The binder covers a largely helical surface on the PIN family toxin of a toxin-antitoxin system from Pseudomonadota. Hydrophobic side chains from a helix near each end of the toxin's chain form a patch, with polar and charged residues around its edge.

Target sequence: MRIVVDTNVFVSAALKDKSLPSIALHLTTQRAVLLKSVATEKQLLEVIARPYLASLIAAATSDWFKQLMAKAELVSITEKIAACRDTTDDKFLELAVNGHADFILTGDADLLVLNPFRGIPIVAPATFVQGASR

Starting binder, a nanobody (VHH): QVQLQESGGGLVQAGGSLRLSCAASGSTFSDASLGWYRQAPGKEREFVATITSDGYTAYADSVKGRFTISRDNAKNTVYLQMNSLKPEDTAVYYCAVFELGRGARGFFYRYWGQGTQVTVSS

Backbone model:
């Protein structure tokens, strides 16, 4: 099982432990290989280091994210994707396609509207935790 | 194929306690993430609590501080200790095992037990 996680899921989980994004992140990262690109790793590490967010994020959570990034599989981006309304989100689609991801975890409506992308499911944390009964 | 059997439900007065058990068979329990869900009449099944294989626990806001999830890997059993019960806790409680993988049912699915009734009278 190979997964892509949107930066905003990490941020939401960091800001509210035990929330649906936090639960989804714990459930997925135990059982799956997390994928990263140079771009997605850089974005996450820069975002959690910003002074405002750094003051709100527990040190243990920041350390956990750094450990996840250190263990994540680095994917080289050879095929570019231009599909999102916000082109800065294309990096998650590029990562998923080039890395042969099994799904993308995101709360971003601009990504969710593209579900499925080339057969790759795009799933919200709430849908993941609550799930369909079927 | 995983089979789950809940037990420990019943009728209890508000403020009382119950302990639910869920015995699992047919899979490697120690590697599994497990959870409890509940469904009141006329409502959708809702998340109550989860415990991961490495011991992370989380709870729905409505039960935090009153409910405790635990697991006993030697017995292939997950527990839900329910304290300070309220009438709004009345529901059928379901144990679940979380699975990730591609198959006929998609990439994510849960195996459910048959449920145990909890009724809290005022």
């Amino acid at each position: 099982m190979r997964i892509v996680v949107d930066t905003n899921v990490f941020v939401s989980a960091a800001l509210k432990d035990k929330s649906l994004p936090s639960i989804a992140l714990h459930l997925t990262t135990q059982r799956a290989v997390l994928l990263k690109s140079v771009a997605t790793e850089k974005q996450l590490l820069e975002v959690i280091a910003r002074p405002y967010l750094a003051s709100l994020i527990a040190a243990a959570t920041s350390d956990w994210f750094k450990q996840l990034m250190a263990k994540a599989e680095l994917v080289s981006i050879t095929e570019k994707i231009a599909a999102c309304r916000d082109t800065t989100d294309d990096k998650f689609l590029e990562l998923a396609v080039n890395g042969h991801a099994d799904f993308i975890l995101t709360g971003d409506a601009d990504l969710l509207v593209l579900n499925p992308f080339r057969g790759i499911p795009i799933v919200a944390p709430a849908t993941f935790v609550q799930g369909a009964s079927r | 194929q995983v089979q789950l059997q809940e037990s420990g439900g019943g009728l209890v007065q508000a403020g009382g306690s119950l302990r639910l058990s869920c015995a699992a068979s047919g899979s490697t329990f120690s590697d599994a993430s497990l959870g409890w869900y509940r469904q009141a009449p006329g409502k959708e099944r809702e998340f109550v609590a989860t415990i991961t294989s490495d011991g992370y626990t989380a709870y729905a806001d409505s039960v935090k501080g009153r409910f405790t999830i635990s697991r006993d890997n030697a017995k292939n059993t997950v527990y839900l200790q329910m304290n300070s019960l309220k009438p709004e806790d009345t529901a059928v409680y379901y144990c679940a095992v979380f699975e990730l993988g591609r198959g006929a049912r998609g990439f994510f699915y849960r195996y459910w037990g048959q449920g145990t009734q909890v009724t809290v009278s005022s």

Residues are numbered sequentially along each chain, not by an antibody scheme. At the start, the binder's CDR2 loop lies along target K18, S22, I23, H26 and Q30. Its CDR3 loop reaches target L27, R31, P121, V123 and F128, among others, while its framework residues Y37 and F47 meet the region around target V129.

Nothing here has been tested in an assay: all structures and effects on binding are model predictions. Each variant is built from and compared with the reference, the best design so far.

## Variant 1: S33R and E99A

What happens when CDR1 gains a positive charge through S33R and CDR3 loses a negative one through E99A?

Result: Predicted affinity falls sharply. In the reference, binder E99 forms a salt bridge with target R31, and binder S33 only grazes target L27 and Q30. The variant cannot be placed reliably on the target. Alanine cannot form the bridge, and arginine may crowd the helix or repel target R31, but the two effects cannot be separated.

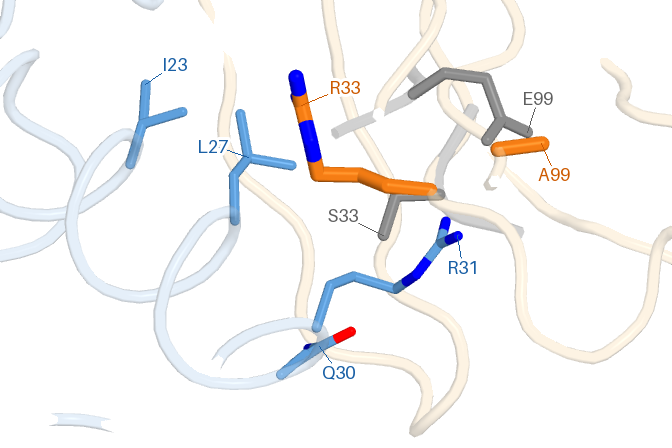
S33R and E99A are overlaid on the reference pose near target I23, L27, Q30 and R31, with old side chains gray, new ones orange and target residues blue. Here and below, any dashes link polar atoms that lie close in one sampled model; the discussion ignores those that don't recur across predictions.

## Variant 2: D54S and T57K

How does CDR2 respond to D54S together with T57K?

Result: The pair is strongly disfavored by the calculation. Binder D54 originally hydrogen-bonds to target Q30, and the backbone of binder T57 bonds to target K18. No dependable binding arrangement emerges for the variant. Serine may fall short of Q30, or the new lysine may repel K18.

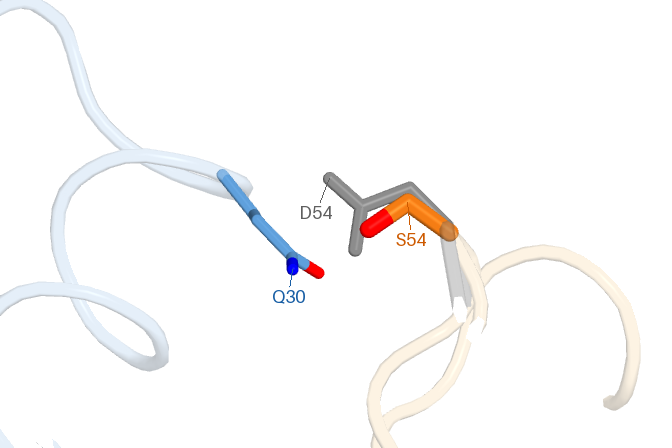
D54S is overlaid on the reference pose beside target Q30.

## Variant 3: T52S

What does removing a methyl group from CDR2 through T52S do?

Result: It is expected to reduce affinity greatly. Binder T52 both hydrogen-bonds to target Q30 and rests against it. Serine keeps the hydroxyl, so threonine's methyl group probably supplies useful packing or steadies the loop. The variant's own contacts are too uncertain to check this.

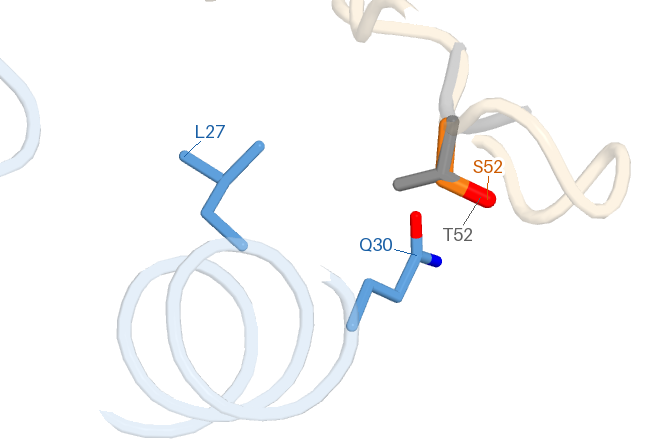
T52S appears on the reference pose with target L27 and Q30.

## Variant 4: D54Q

How does D54Q, which puts a longer, neutral side chain in CDR2, fare?

Result: The variant is a much poorer predicted binder, with no well-defined position on the target. Glutamine can form hydrogen bonds, yet it does not stand in for the aspartate that bonds to target Q30. Aspartate's short reach, charge or influence on loop shape may be what matters.

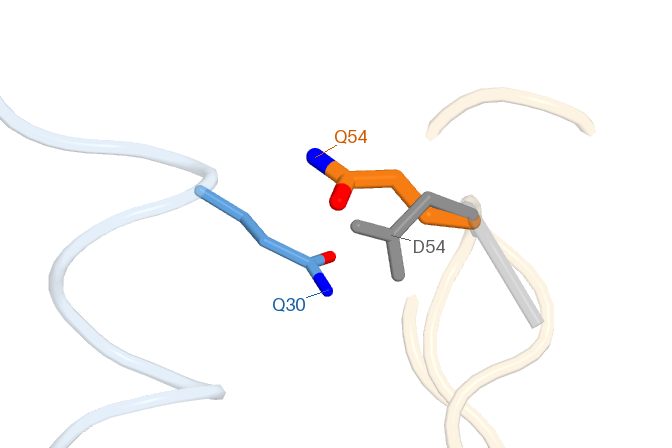
D54Q is drawn on the reference pose next to target Q30.

## Variant 5: L100F

What follows when L100F places an aromatic ring in CDR3?

Result: Predicted affinity rises, and this variant becomes the reference. The leucine lies against target M1, T28, R31 and F128, whereas the phenylalanine keeps only M1 and R31. A flat ring may fit better along those long side chains, but the contacts alone do not explain the gain.

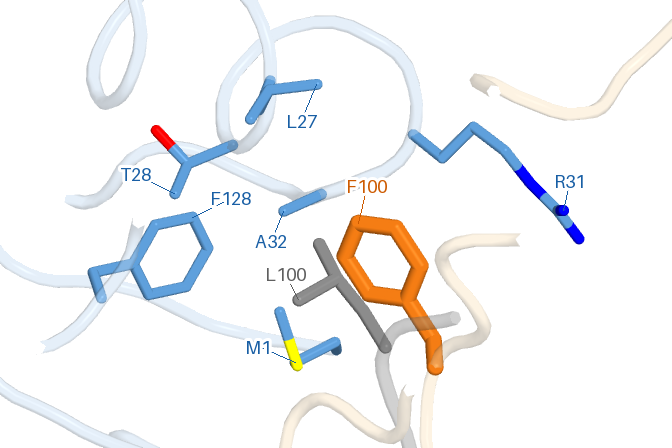
L100F is shown among target M1, L27, T28, R31, A32 and F128.

## Variant 6: T52M

What is the effect of a long, flexible side chain in CDR2, introduced by T52M?

Result: The mutation is predicted to be deleterious. Binder T52 now simply rests against target Q30, while methionine also reaches target I23, H26 and L27. Touching more residues does not guarantee a better fit. As with T52S, losing threonine's compact, branched shape may be the cost.

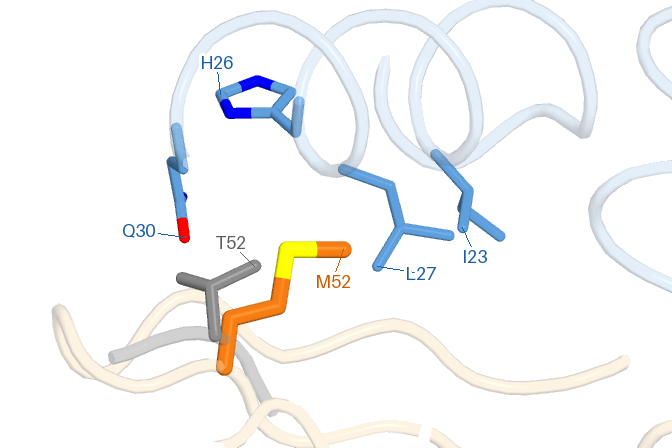
T52M is shown with target I23, H26, L27 and Q30.

## Variant 7: R110Y

Does it matter if R110Y trades a charge for a polar ring in CDR3?

Result: The mutation is predicted to be about neutral and is not kept. Binder R110 hydrogen-bonds to the backbone of target V129, and tyrosine bonds to that of target F128 instead. Binder F98 also gains contact with F128. One backbone bond appears to replace another, suggesting that the positive charge is dispensable.

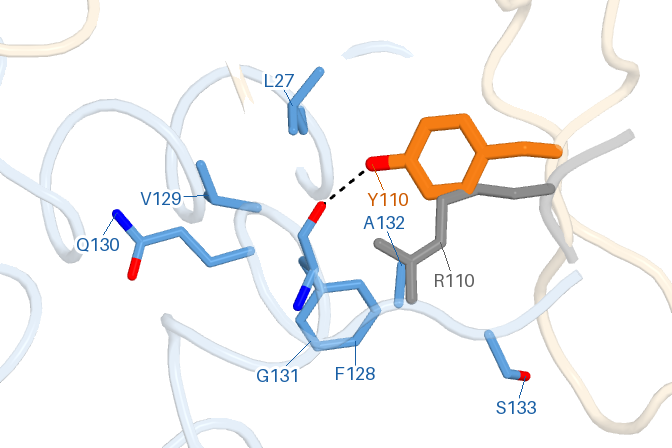
R110Y is shown near target L27 and the stretch from F128 to S133.

## Variant 8: T52I and A58N

What comes of combining T52I and A58N in CDR2?

Result: Predicted affinity drops steeply. In the reference, binder T52 meets target Q30, and binder A58 sits against target K18 and I23. The variant yields no trustworthy complex. Isoleucine keeps the branching but loses the hydroxyl, while asparagine brings polar bulk beside I23. Either or both could be responsible.

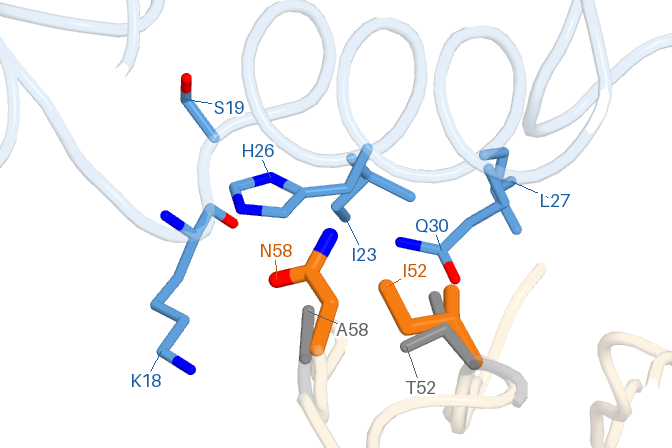
T52I and A58N are overlaid on the reference pose near target K18, I23, H26 and Q30.

## Variant 9: R110L

How does a purely nonpolar side chain behave in CDR3 with R110L?

Result: The calculation strongly disfavors it, and the binder's placement becomes uncertain. Leucine's side chain cannot replace arginine's hydrogen bond to the backbone of target V129. Since tyrosine is tolerated, this position probably needs a long side chain that can donate a hydrogen bond.

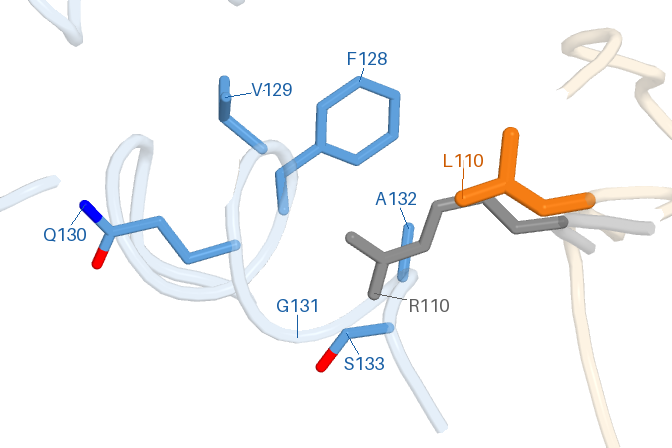
R110L is shown beside target residues F128 through S133.

## Variant 10: Y56H and F107P

What happens with Y56H in CDR2 and F107P in CDR3?

Result: Together they are expected to reduce affinity substantially. Binder Y56 hydrogen-bonds to target D17 and S22 and lies against K18, I23 and H26, while binder F107 touches target P121. The variant's contacts cannot be assigned. Histidine may be too short to do tyrosine's job, and proline could reshape CDR3, but this variant isolates neither mutation.

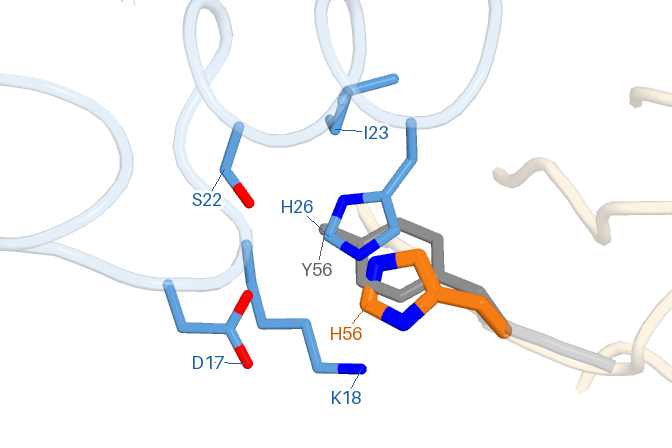
Y56H is overlaid on the reference pose among target D17, K18, S22, I23 and H26.

## Variant 11: Y56L

What does Y56L, an aromatic-to-aliphatic swap in CDR2, do on its own?

Result: It is predicted to be highly deleterious, and no convincing complex is found. Leucine has neither a hydroxyl for target D17 and S22 nor a ring to lay against K18, I23 and H26. Hydrophobicity alone seems insufficient at this partly polar site.

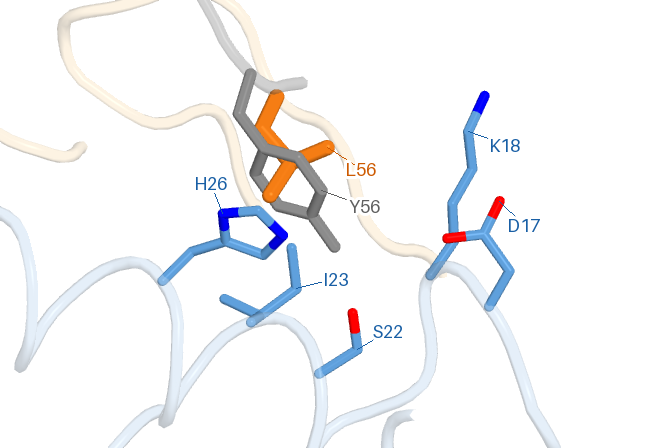
Y56L is shown with target D17, K18, S22, I23 and H26.

## Variant 12: F98Y and E99D

How do two conservative CDR3 mutations, F98Y and E99D, perform together?

Result: The variant is a better predicted binder, and both mutations join L100F in the reference. Binder Y98 rests on target L27 as phenylalanine does. The shorter binder D99 gives up the salt bridge to target R31 and makes no lasting target contact, so that bridge appears nonessential. The contacts do not account for the gain, and neither mutation can be credited alone.

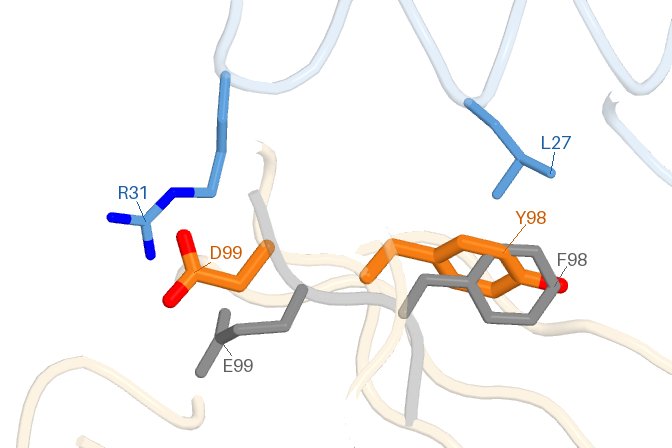
F98Y and E99D are shown with target L27 and R31.

## Variant 13: Y109M

What is the consequence of Y109M in CDR3?

Result: Predicted affinity falls. Binder Y109 hydrogen-bonds to the backbone of target T127 and F128 and leans against F128. Methionine makes no consistent contact with the target, so the loss of both polar and ring contacts is the likely cause.

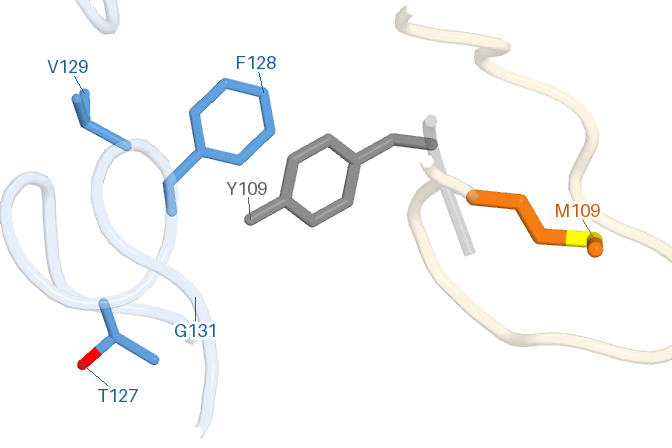
Y109M is shown near target T127, F128, V129 and G131.

## Variant 14: D54Y

How does CDR2 respond to the aromatic side chain of D54Y?

Result: A large loss of affinity is predicted, with no reliable placement of the binder. By now binder D54 only brushes target Q30, so direct contact hardly explains the effect. Taken with D54Q, this suggests that aspartate supports the loop's shape or that larger residues fit poorly.

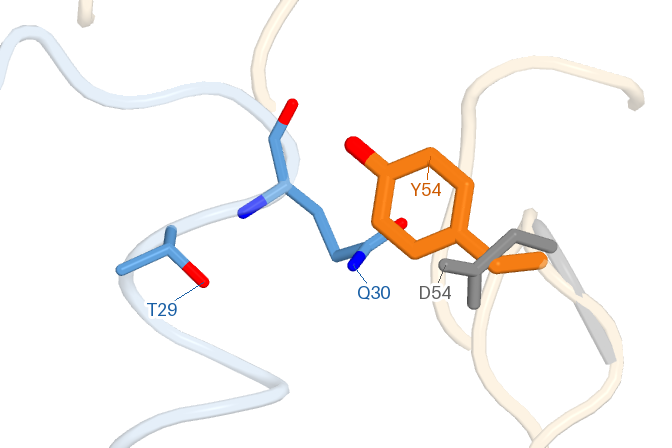
D54Y is overlaid on the reference pose beside target T29 and Q30.

## Variant 15: F107P

What does F107P do in CDR3 when it is the only mutation?

Result: It is expected to enhance affinity and is kept. Binder F107 touches only target P121, whereas proline nestles against target F103, P121, V123 and F128. Neighboring binder F108 gains contact with target V123, T127 and G131, although binder R110 loses its bond to the backbone of target V129. Proline may hold the loop in a shape that suits this hydrophobic patch. This also points to Y56H as the likelier problem in variant 10, though the reference has changed since then.

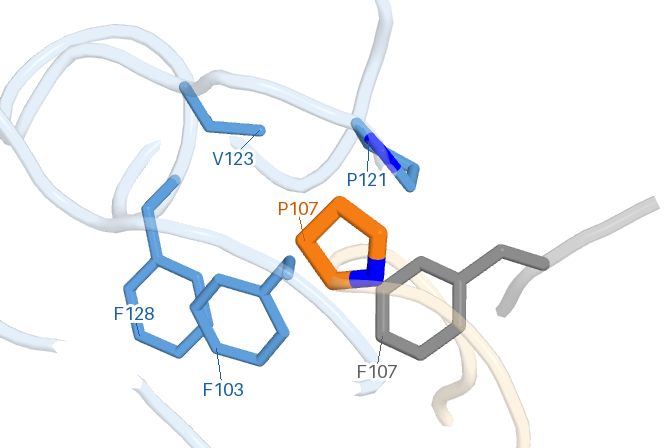
F107P is shown with target F103, P121, V123 and F128, with the previous binder overlaid on the new pose.

## What this target wants from a binder

The best design carries F98Y, E99D, L100F and F107P. It is a far better predicted binder than the start, and its interface is modelled with confidence.

Final sequence: QVQLQESGGGLVQAGGSLRLSCAASGSTFSDASLGWYRQAPGKEREFVATITSDGYTAYADSVKGRFTISRDNAKNTVYLQMNSLKPEDTAVYYCAVYDFGRGARGPFYRYWGQGTQVTVSS

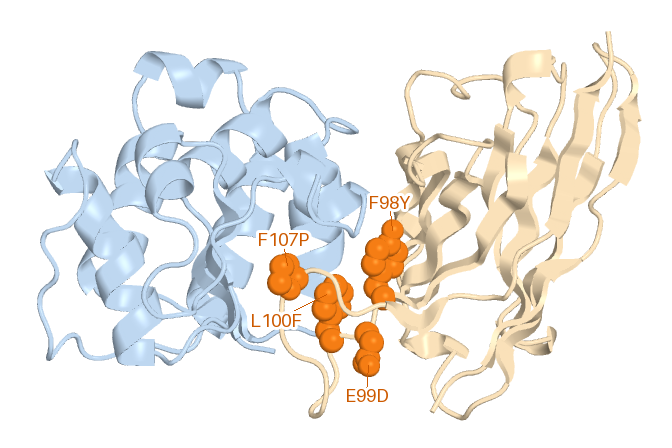
The final complex shows the target in pale blue, the binder in pale orange and the side chains that differ from the start as orange spheres.

In CDR2, the predictions favor the original residues. Binder Y56 offers a ring and a hydroxyl to the mixed surface around target D17, S22 and I23. A compact threonine suits binder position 52, against target H26 and Q30, and aspartate is preferred at 54 despite making little contact.

In CDR3, they favor an aromatic ring at 100, which ends up against target M1, L27 and F128, and proline at 107, on the patch around target V123. Binder Y98 and D99 are favored as a pair, and tyrosine is preferred to methionine at 109. Position 110 suits a long hydrogen-bond donor, and its arginine bonds to the backbone of target F128 in the final design. Binder Y37, F47 and F108 also contribute to the interface, but their preferences are untested.

The predictions argue against shrinking or lengthening binder T52, enlarging D54, or replacing the hydrogen-bonding side chains at 56, 109 and 110 with nonpolar ones.